The target is an archaeal protein containing an ArsR-type helix-turn-helix domain. The site lies along its C-terminal strand and extends onto a neighboring strand and nearby helices and loops.

Target sequence: MKHKINISQLKKYDINQKIITALADSESRSILFSIIRKGKTATDLSESLKIPLSSVYKKLSDLEDLALILVEKYMISEKGRRFKTYRSRITKAEIIIKKLEPTLRLYGK

Starting binder, a nanobody: QVQLVESVGGLVQPGDSLRLSCAASGPNFDRLTIAWFRQVPGKEREFVSHINNAGLLVYADSVEGRFTISRDSAKRTVYLQMNTLAPEDTAAYYCAATRKQPPFNDRPSDYDSWGQGTLVTVSS

The predicted pose of the binder on its target:
């Protein structure tokens, strides 16, 4: 019998693979680990990590879609502009490759 | 509708291990996220661990390196292996289930079905 992956199995592999891909990206890791203890804005992250602001916004969007970060606070400036601070949901991730299918373990508060 | 039954807990000494099981009845076991929570009297239920339908494992920081969650689809059971137990692990342990599948379902309100709970006591 020929082995085929059904749609459910593809969705399973897709989410784990997306998280692994995001964690392989050095900029995404820098963002994730800089906001574990204290929330930061996209501007704070861009300045402190030396990552272009457009890239920070893209990485934050991707990380939020994967539920690896959350919005900690919604803030309003003196001029009425809306800002967000972000916090990591994880403190540690383990990727274990013993066979073709990796095991992904996340640790969070 | 899913029904969950935890194994009997126990009284153990610091440093001991204990394995809890959560047997699920009902359809579509492989589509569930199953979690463990624990509760000390006077406190809210605290997230311990979950395993989602994709096999993603999530742990609270407080149990890092000591607890392991696993799933046996043939037995329709999720296990929590608790190693190096300490008095602060004393609690009522609950399994819970939901069909929601984001990577983090760490709040009790994320879960639709709950077991009755089982007491784990680690002597001091």
């Amino acid at each position: 019998m020929k082995h085929k992956i059904n749609i459910s199995q593809l969705k399973k592999y897709d989410i784990n693979q997306k998280i692994i891909t995001a964690l392989a990206d050095s900029e995404s890791r820098s963002i994730l680990f800089s906001i574990i203890r204290k929330g930061k804005t996209a501007t704070d992250l861009s300045e402190s990590l030396k990552i272009p602001l457009s890239s920070v916004y893209k990485k934050l969007s991707d990380l939020e879609d994967l539920a690896l970060i959350l919005v900690e606070k919604y803030m309003i400036s003196e001029k009425g502009r809306r800002f967000k601070t972000y916090r990591s949901r994880i403190t540690k991730a383990e990727i274990i490759i013993k066979k073709l299918e990796p095991t992904l373990r996340l640790y969070g508060k | 509708q899913v029904q969950l039954v935890e194994s009997v807990g126990g009284l153990v000494q610091p440093g001991d291990s204990l394995r809890l099981s959560c047997a699920a009845s009902g359809p579509n076991f492989d589509r569930l996220t199953i979690a463990w929570f624990r509760q000390v009297p006077g406190k809210e239920r605290e997230f311990v661990s979950h395993i989602n339908n994709a096999g993603l494992l999530v742990y609270a920081d407080s149990v890092e390196g000591r607890f392991t969650i696993s799933r046996d689809s043939a037995k329709r059971t999720v296990y929590l292996q608790m190693n190096t137990l300490a008095p602060e692990d004393t609690a009522a342990y609950y399994c819970a289930a939901t069909r929601k599948q984001p990577p983090f379902n760490d709040r009790p309100s994320d879960y639709d079905s709950w077991g009755q709970g089982t007491l784990v006591t680690v002597s001091s």

Residues are numbered sequentially along each chain, without an antibody numbering scheme. All complexes are computer models, and every outcome is a prediction drawn from them rather than a measurement.

In the starting complex, the binder's CDR2 runs alongside the target's C-terminal strand, with L57 and Y59 forming backbone hydrogen bonds to it. Framework residues D61 and E64 meet target T91 and K92, respectively, and CDR3 lies against the region around target R89. Each variant is built on, and compared with, the parent sequence, meaning the best design up to that point.

The substitution G to N at position 55, in CDR2, is predicted to strengthen binding. The glycine has no stable contact with the target, whereas the asparagine packs against target T103 and forms a backbone hydrogen bond with target L104. Elsewhere, binder D61 gains a hydrogen bond to the backbone of target G108, and binder E64 stops packing against target K92. Replacing a flexible glycine may steady the loop and extend its pairing with the target strand. This variant becomes the parent sequence.

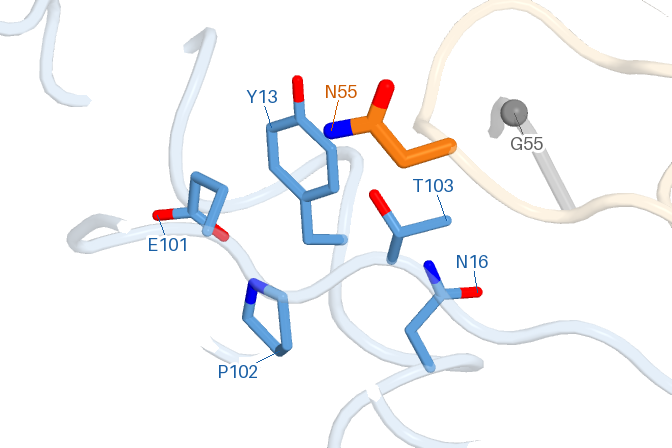
G to N at position 55, near target N16, E101 and T103, with the old side chain in gray, the new one in orange and target residues in blue. Here and below, any dashes link polar atoms that lie close in one sampled model; a bond that most other predictions lack is treated as absent in the text.

Changing L to E at position 57, also in CDR2, gives a variant that ranks lower. The glutamate keeps the leucine's backbone bonds to target L104 and L106 and its packing against target R105, with which it adds a salt bridge. However, binder N55 loses its contacts with target T103 and L104. An exposed charge pair competes with water and may be too weak to offset that loss. The leucine is retained.

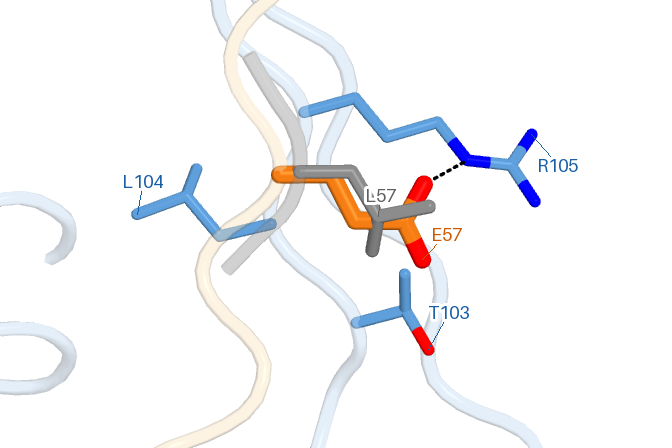
L to E at position 57, beside target T103, L104 and R105.

In CDR3, F to L at position 104 is computed to be strongly unfavorable. The phenylalanine packs against target R89, I90 and L106, but with leucine the binder can no longer be placed reliably. In this parent sequence, the larger ring may be needed to span those residues, and it stays.

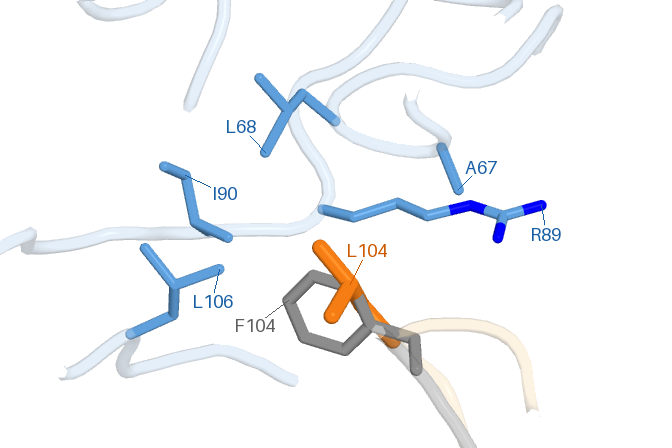
F to L at position 104, with target A67, R89, I90 and L106.

The variant with L to V at position 56, in CDR2, ranks far lower. Valine touches target L104 and L106, as leucine does, but neighboring binder N55 loses its packing and its backbone bond. The shorter side chain, branched close to the backbone, may fit this hydrophobic surface only by shifting the loop. Leucine remains in place.

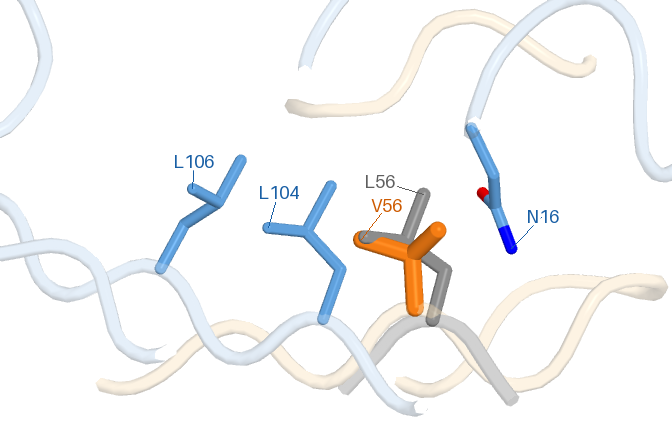
L to V at position 56, alongside target N16, L104 and L106.

Substituting D to L at position 106, in CDR3, is predicted to weaken binding. The aspartate's salt bridge with target R89 gives way to a glancing contact. Binder F104 picks up packing against target A67, while binder N55 again loses its hold on the strand. The leucine appears to remove a charge pair without supplying useful packing of its own, and it is not adopted.

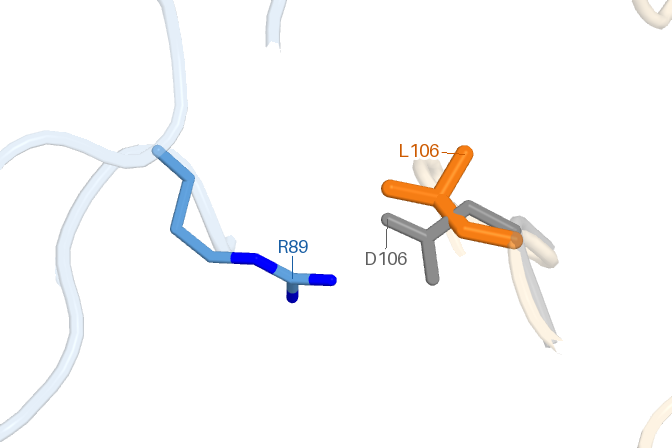
D to L at position 106, next to target R89.

A variant combining A to P at position 54 in CDR2 with F to L at position 104, N to L at position 105 and D to P at position 106 in CDR3 ranks far higher. Binder L105 now packs against target R89 and G108, where the asparagine had no lasting contact. Binder L104 keeps only target L106 among the phenylalanine's partners. Neither proline engages the target steadily, so the salt bridge to target R89 disappears, as do the alanine's contacts with target K12, Y13 and N16.

Elsewhere in this variant, binder N53 gains a hydrogen bond to target N16, and binder E64 packs against target K92 again. Binder N55 stops packing against target T103, and binder D61 loses hydrogen bonds to target T91 and G108, though its main-chain pairing persists. The prolines may stiffen their loops while L105 supplies new packing, but no single substitution can be credited. Leucine at position 104, strongly unfavorable alone, is accommodated in this setting. All four substitutions enter the parent sequence.

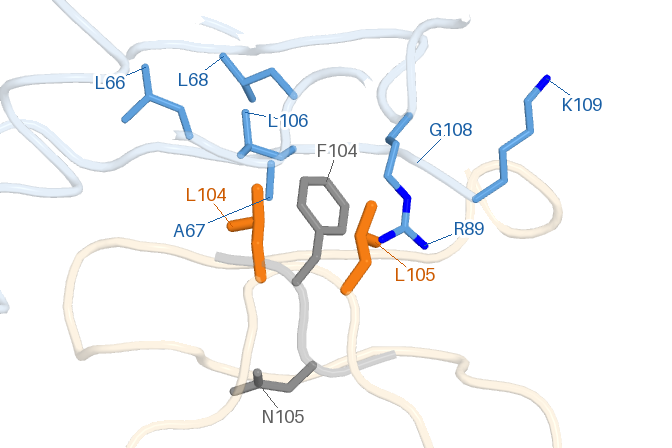
F to L at position 104 and N to L at position 105, with target A67, R89, L106 and G108.

With N to V at position 55, predicted binding weakens sharply. The valine preserves the backbone bond to target L104, and adds packing against target Y13 and a backbone hydrogen bond to target N16. These contacts do not explain the decline. One possibility is that branching at the beta carbon suits this part of CDR2 poorly. Asparagine is kept.

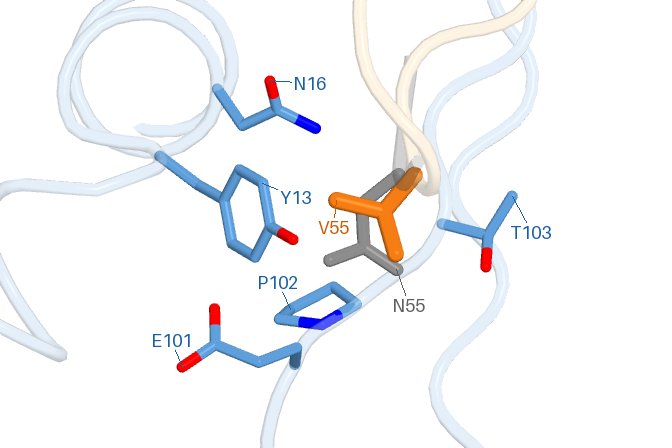
N to V at position 55, among target Y13, N16, E101 and T103.

Four CDR2 substitutions, N to Y at position 53, P to L at position 54, L to Y at position 57 and V to S at position 58, are together computed to be highly unfavorable. In the parent sequence, N53 bonds to target N16 and L57 pairs with the strand, while V58 only grazes target L106 and P54 has no steady partner. The variant yields no dependable complex. Added bulk or lost loop rigidity could be responsible, and the set is discarded.

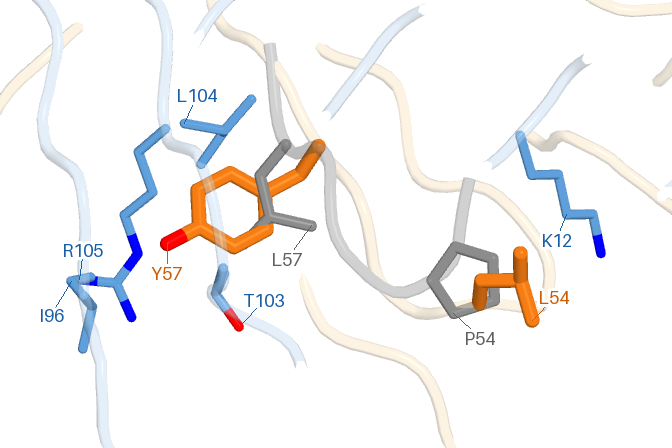
L to Y at position 57 and P to L at position 54, laid onto the earlier design's pose, with target K12, T103, L104 and R105.

The combination of N to I at position 55, L to E at position 57, L to R at position 105 and P to Y at position 106 ranks lower. In CDR2, I55 trades the backbone bond to target L104 for one to N16 and packs against T103, while E57 again forms a salt bridge with target R105. In CDR3, the arginine loses the leucine's packing, but Y106 reaches target G108 and K109 and bonds to the backbone of R89. Binder D61 regains its hydrogen bonds, and binder N53 loses its bond to target N16. The new contacts seemingly fail to replace those given up, so the parent sequence stands.

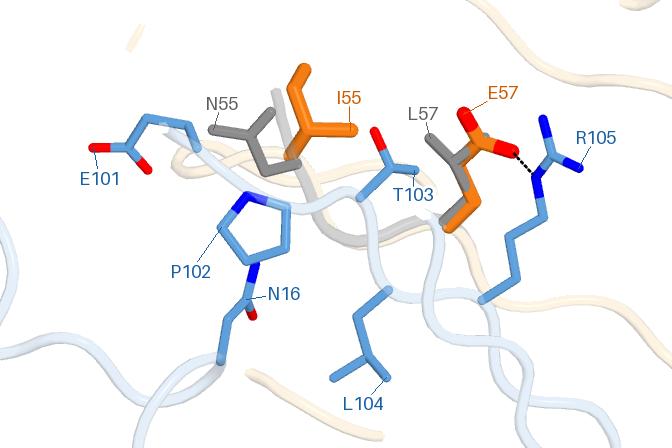
N to I at position 55 and L to E at position 57, with target N16, T103, L104 and R105.

For N to K at position 55, the ranking is essentially unchanged. The lysine maintains the backbone bond to target L104, adds one to target N16 and packs against target E101. Binder L104 also gains contact with target A67. Like asparagine, lysine is polar and unbranched at the beta carbon, which may be why it is tolerated. With no clear gain, it is not carried forward.

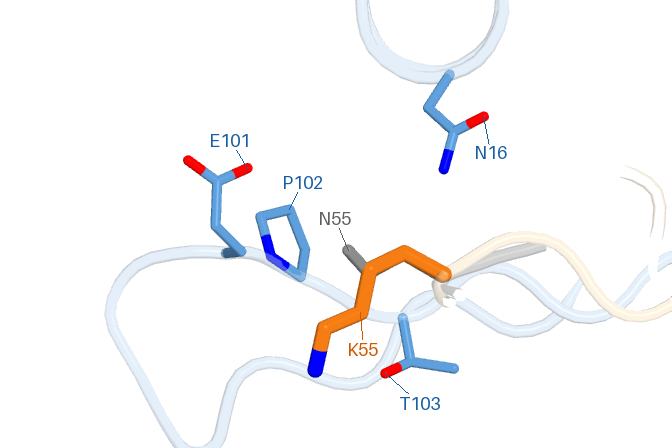
N to K at position 55, close to target N16, E101 and T103.

Introducing N to S at position 53, N to D at position 55, L to Q at position 57 and L to P at position 105 is predicted to weaken binding greatly. The original residues contact target N16, the C-terminal strand and R89, and the variant has no well-defined binding position. Aspartate near target E101 and the loss of both leucines are plausible causes that cannot be separated here. None of the changes is kept.

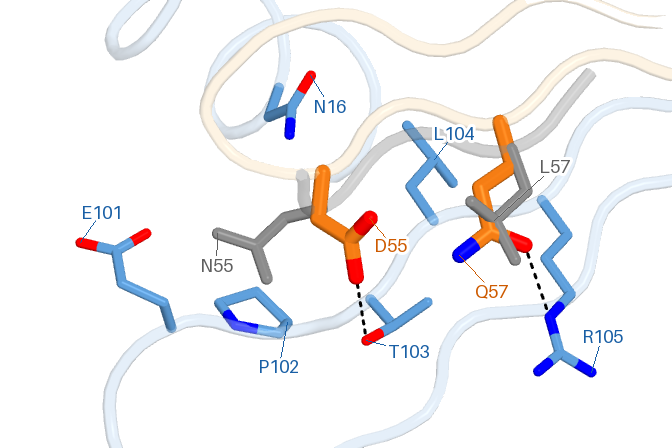
N to D at position 55 and L to Q at position 57, with target N16, E101, L104 and R105.

The variant carrying N to T at position 53, L to R at position 57, Y to N at position 59 and L to Y at position 105 ranks much lower. Its placement is too uncertain for contacts to be assigned. In the parent sequence, Y59 packs against target Y107 and bonds to the backbone of L106 and G108. Asparagine removes that aromatic surface, and arginine at position 57 would put a like charge beside target R105. Either could contribute, and the variant is set aside.

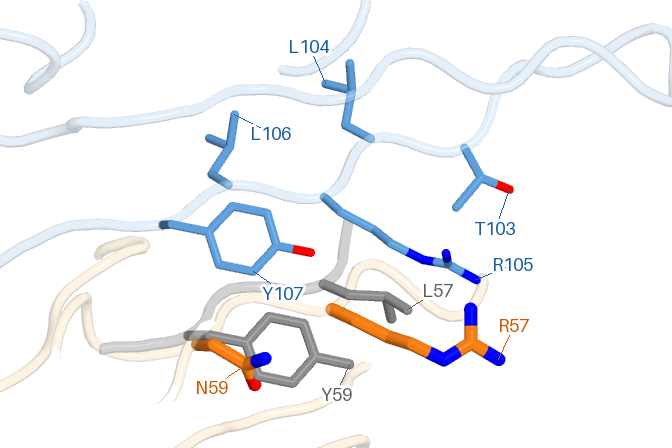
L to R at position 57 and Y to N at position 59, laid onto the earlier design's pose, with target R105, L106 and Y107.

Together, L to H at position 57, V to Y at position 58, Y to L at position 59 and L to R at position 104 are computed to be very unfavorable. No trustworthy arrangement of the two chains emerges. The set rewrites the CDR2 segment that pairs with the strand, and puts a positive charge where leucine rested on target L106, near target R89. Both regions may suffer, and the parent sequence is unchanged.

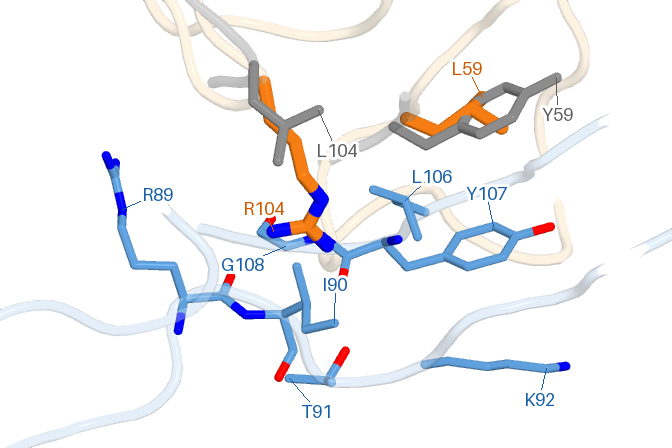
L to R at position 104 and Y to L at position 59, laid onto the earlier design's pose, with target R89, L106 and Y107.

The single substitution L to S at position 56 ranks far below the parent sequence. Leucine packs against target L104 and L106, whereas serine only brushes them and target N16. A small polar side chain probably leaves this hydrophobic patch poorly covered. Taken with the valine result, this suggests that the leucine's reach matters as well as its nonpolar character, and it is retained.

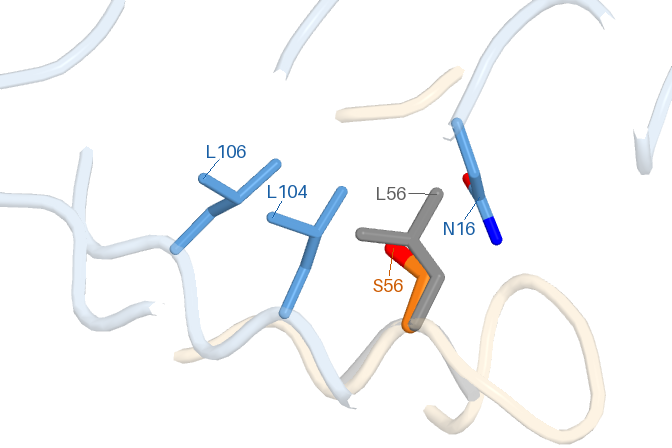
L to S at position 56, facing target N16, L104 and L106.

In CDR3, L to P at position 105 is predicted to weaken binding substantially. The proline still packs against target R89 and G108, and both it and binder L104 gain backbone hydrogen bonds to R89. Binder D61 also recovers hydrogen bonds to target T91 and G108. The contacts therefore do not account for the outcome, although a proline directly before binder P106 may overconstrain the loop. Leucine stays.

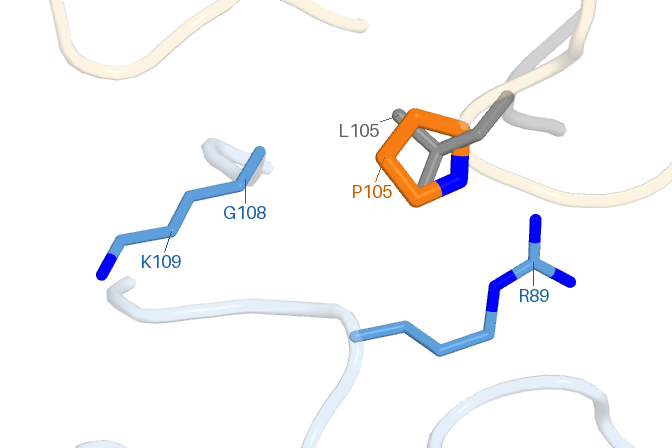
L to P at position 105, by target R89, G108 and K109.

Reverting N to G at position 55 is computed to be markedly unfavorable. The asparagine's backbone bonds to target L104, but with glycine the model no longer settles on a binding mode. This agrees with the earlier comparison of these residues and suggests that flexibility here undermines strand pairing. The reversion is dropped.

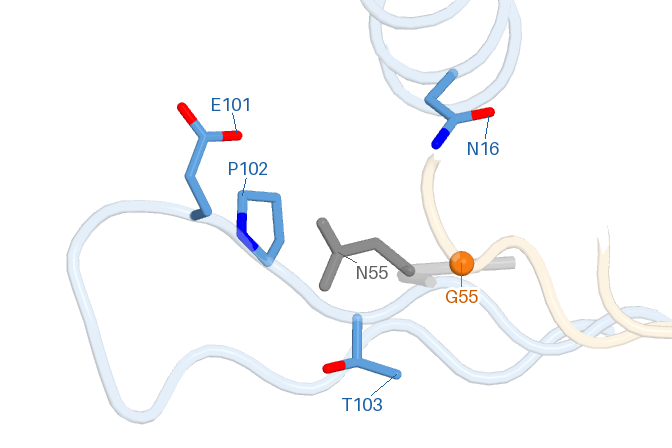
N to G at position 55, with target N16, E101, P102 and T103.

A variant with N to D at position 53, L to Y at position 56, L to N at position 57 and L to F at position 104 ranks far lower. The replaced residues contact target N16, L104, R105 and L106, and no reliable interface is obtained without them. Tyrosine may be too large for the space occupied by binder L56. The effect of restoring phenylalanine cannot be separated from the CDR2 changes, and the set is not adopted.

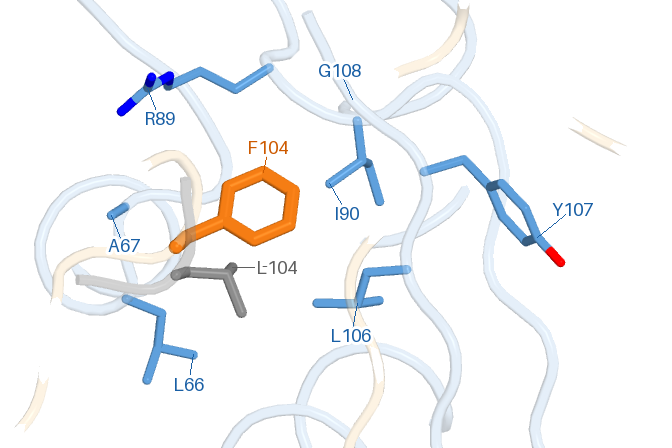
L to F at position 104, with target A67, R89, I90 and L106.

On its own, L to R at position 105 is predicted to weaken binding severely. The leucine's packing against target R89 and G108 gives way to an unresolved complex. Repulsion from target R89 and K109 is a plausible cause. The same arginine made no steady contact in the earlier combination, where other substitutions may have softened its effect. Leucine is kept.

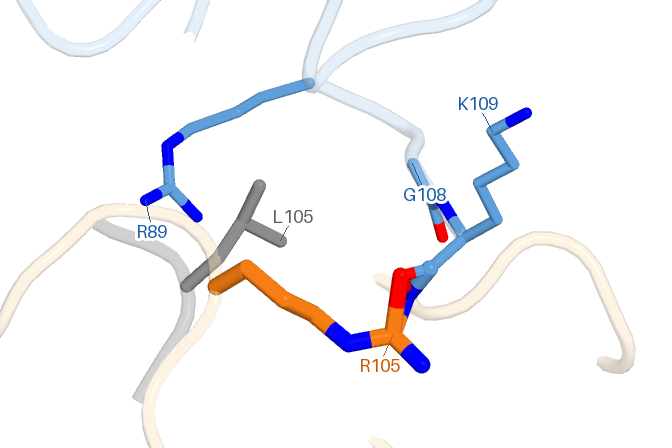
L to R at position 105, near target R89, G108 and K109.

Combining N to E at position 55, L to V at position 56, L to R at position 57 and L to M at position 104 gives a much lower ranking. In the parent sequence, these residues all engage the target strand between L104 and L106, but the variant cannot be positioned with confidence. It includes the valine that was unfavorable alone and places like charges near target E101 and R105, so little can be inferred about methionine. The parent sequence is retained.

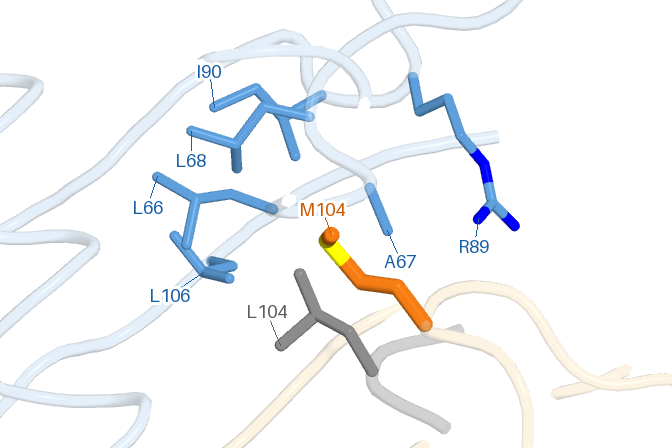
L to M at position 104, with target A67, R89, I90 and L106.

The best design overall carries G to N at position 55, A to P at position 54, F to L at position 104, N to L at position 105 and D to P at position 106. It ranks far higher than the starting binder, and its interface is modeled with confidence.

Final sequence: QVQLVESVGGLVQPGDSLRLSCAASGPNFDRLTIAWFRQVPGKEREFVSHINNPNLLVYADSVEGRFTISRDSAKRTVYLQMNTLAPEDTAAYYCAATRKQPPLLPRPSDYDSWGQGTLVTVSS

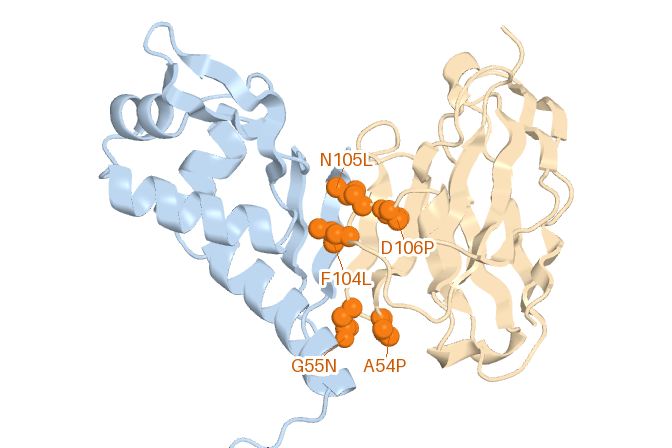
The whole final complex, with the target in pale blue, the binder in pale orange and side chains that differ from the start as orange spheres.

The predictions favor a binder that pairs its backbone with target L104, L106 and G108, here through binder positions 55, 57, 59 and 61. Position 55 does best with asparagine or lysine, and position 56 with a leucine covering target L104 and L106. Leucine at position 57 is preferred to a glutamate that forms a salt bridge with target R105. Binder N53 against target N16, Y59 against target Y107 and E64 against target K92 complete this part of the interface, although none is tested alone. In CDR3, the favored arrangement has leucine at position 104 on target L106 and leucine at position 105 on target R89 and G108, accompanied by prolines at binder positions 54 and 106.

The models disfavor glycine or valine at binder position 55, valine or serine at position 56, proline or arginine at position 105, and leucine at position 104 without its accompanying substitutions. Every variant that changes three or more CDR2 residues at once also ranks far lower. Overall, predicted binding to this target benefits more from intact strand pairing and well-fitted nonpolar side chains than from added salt bridges or hydrogen bonds.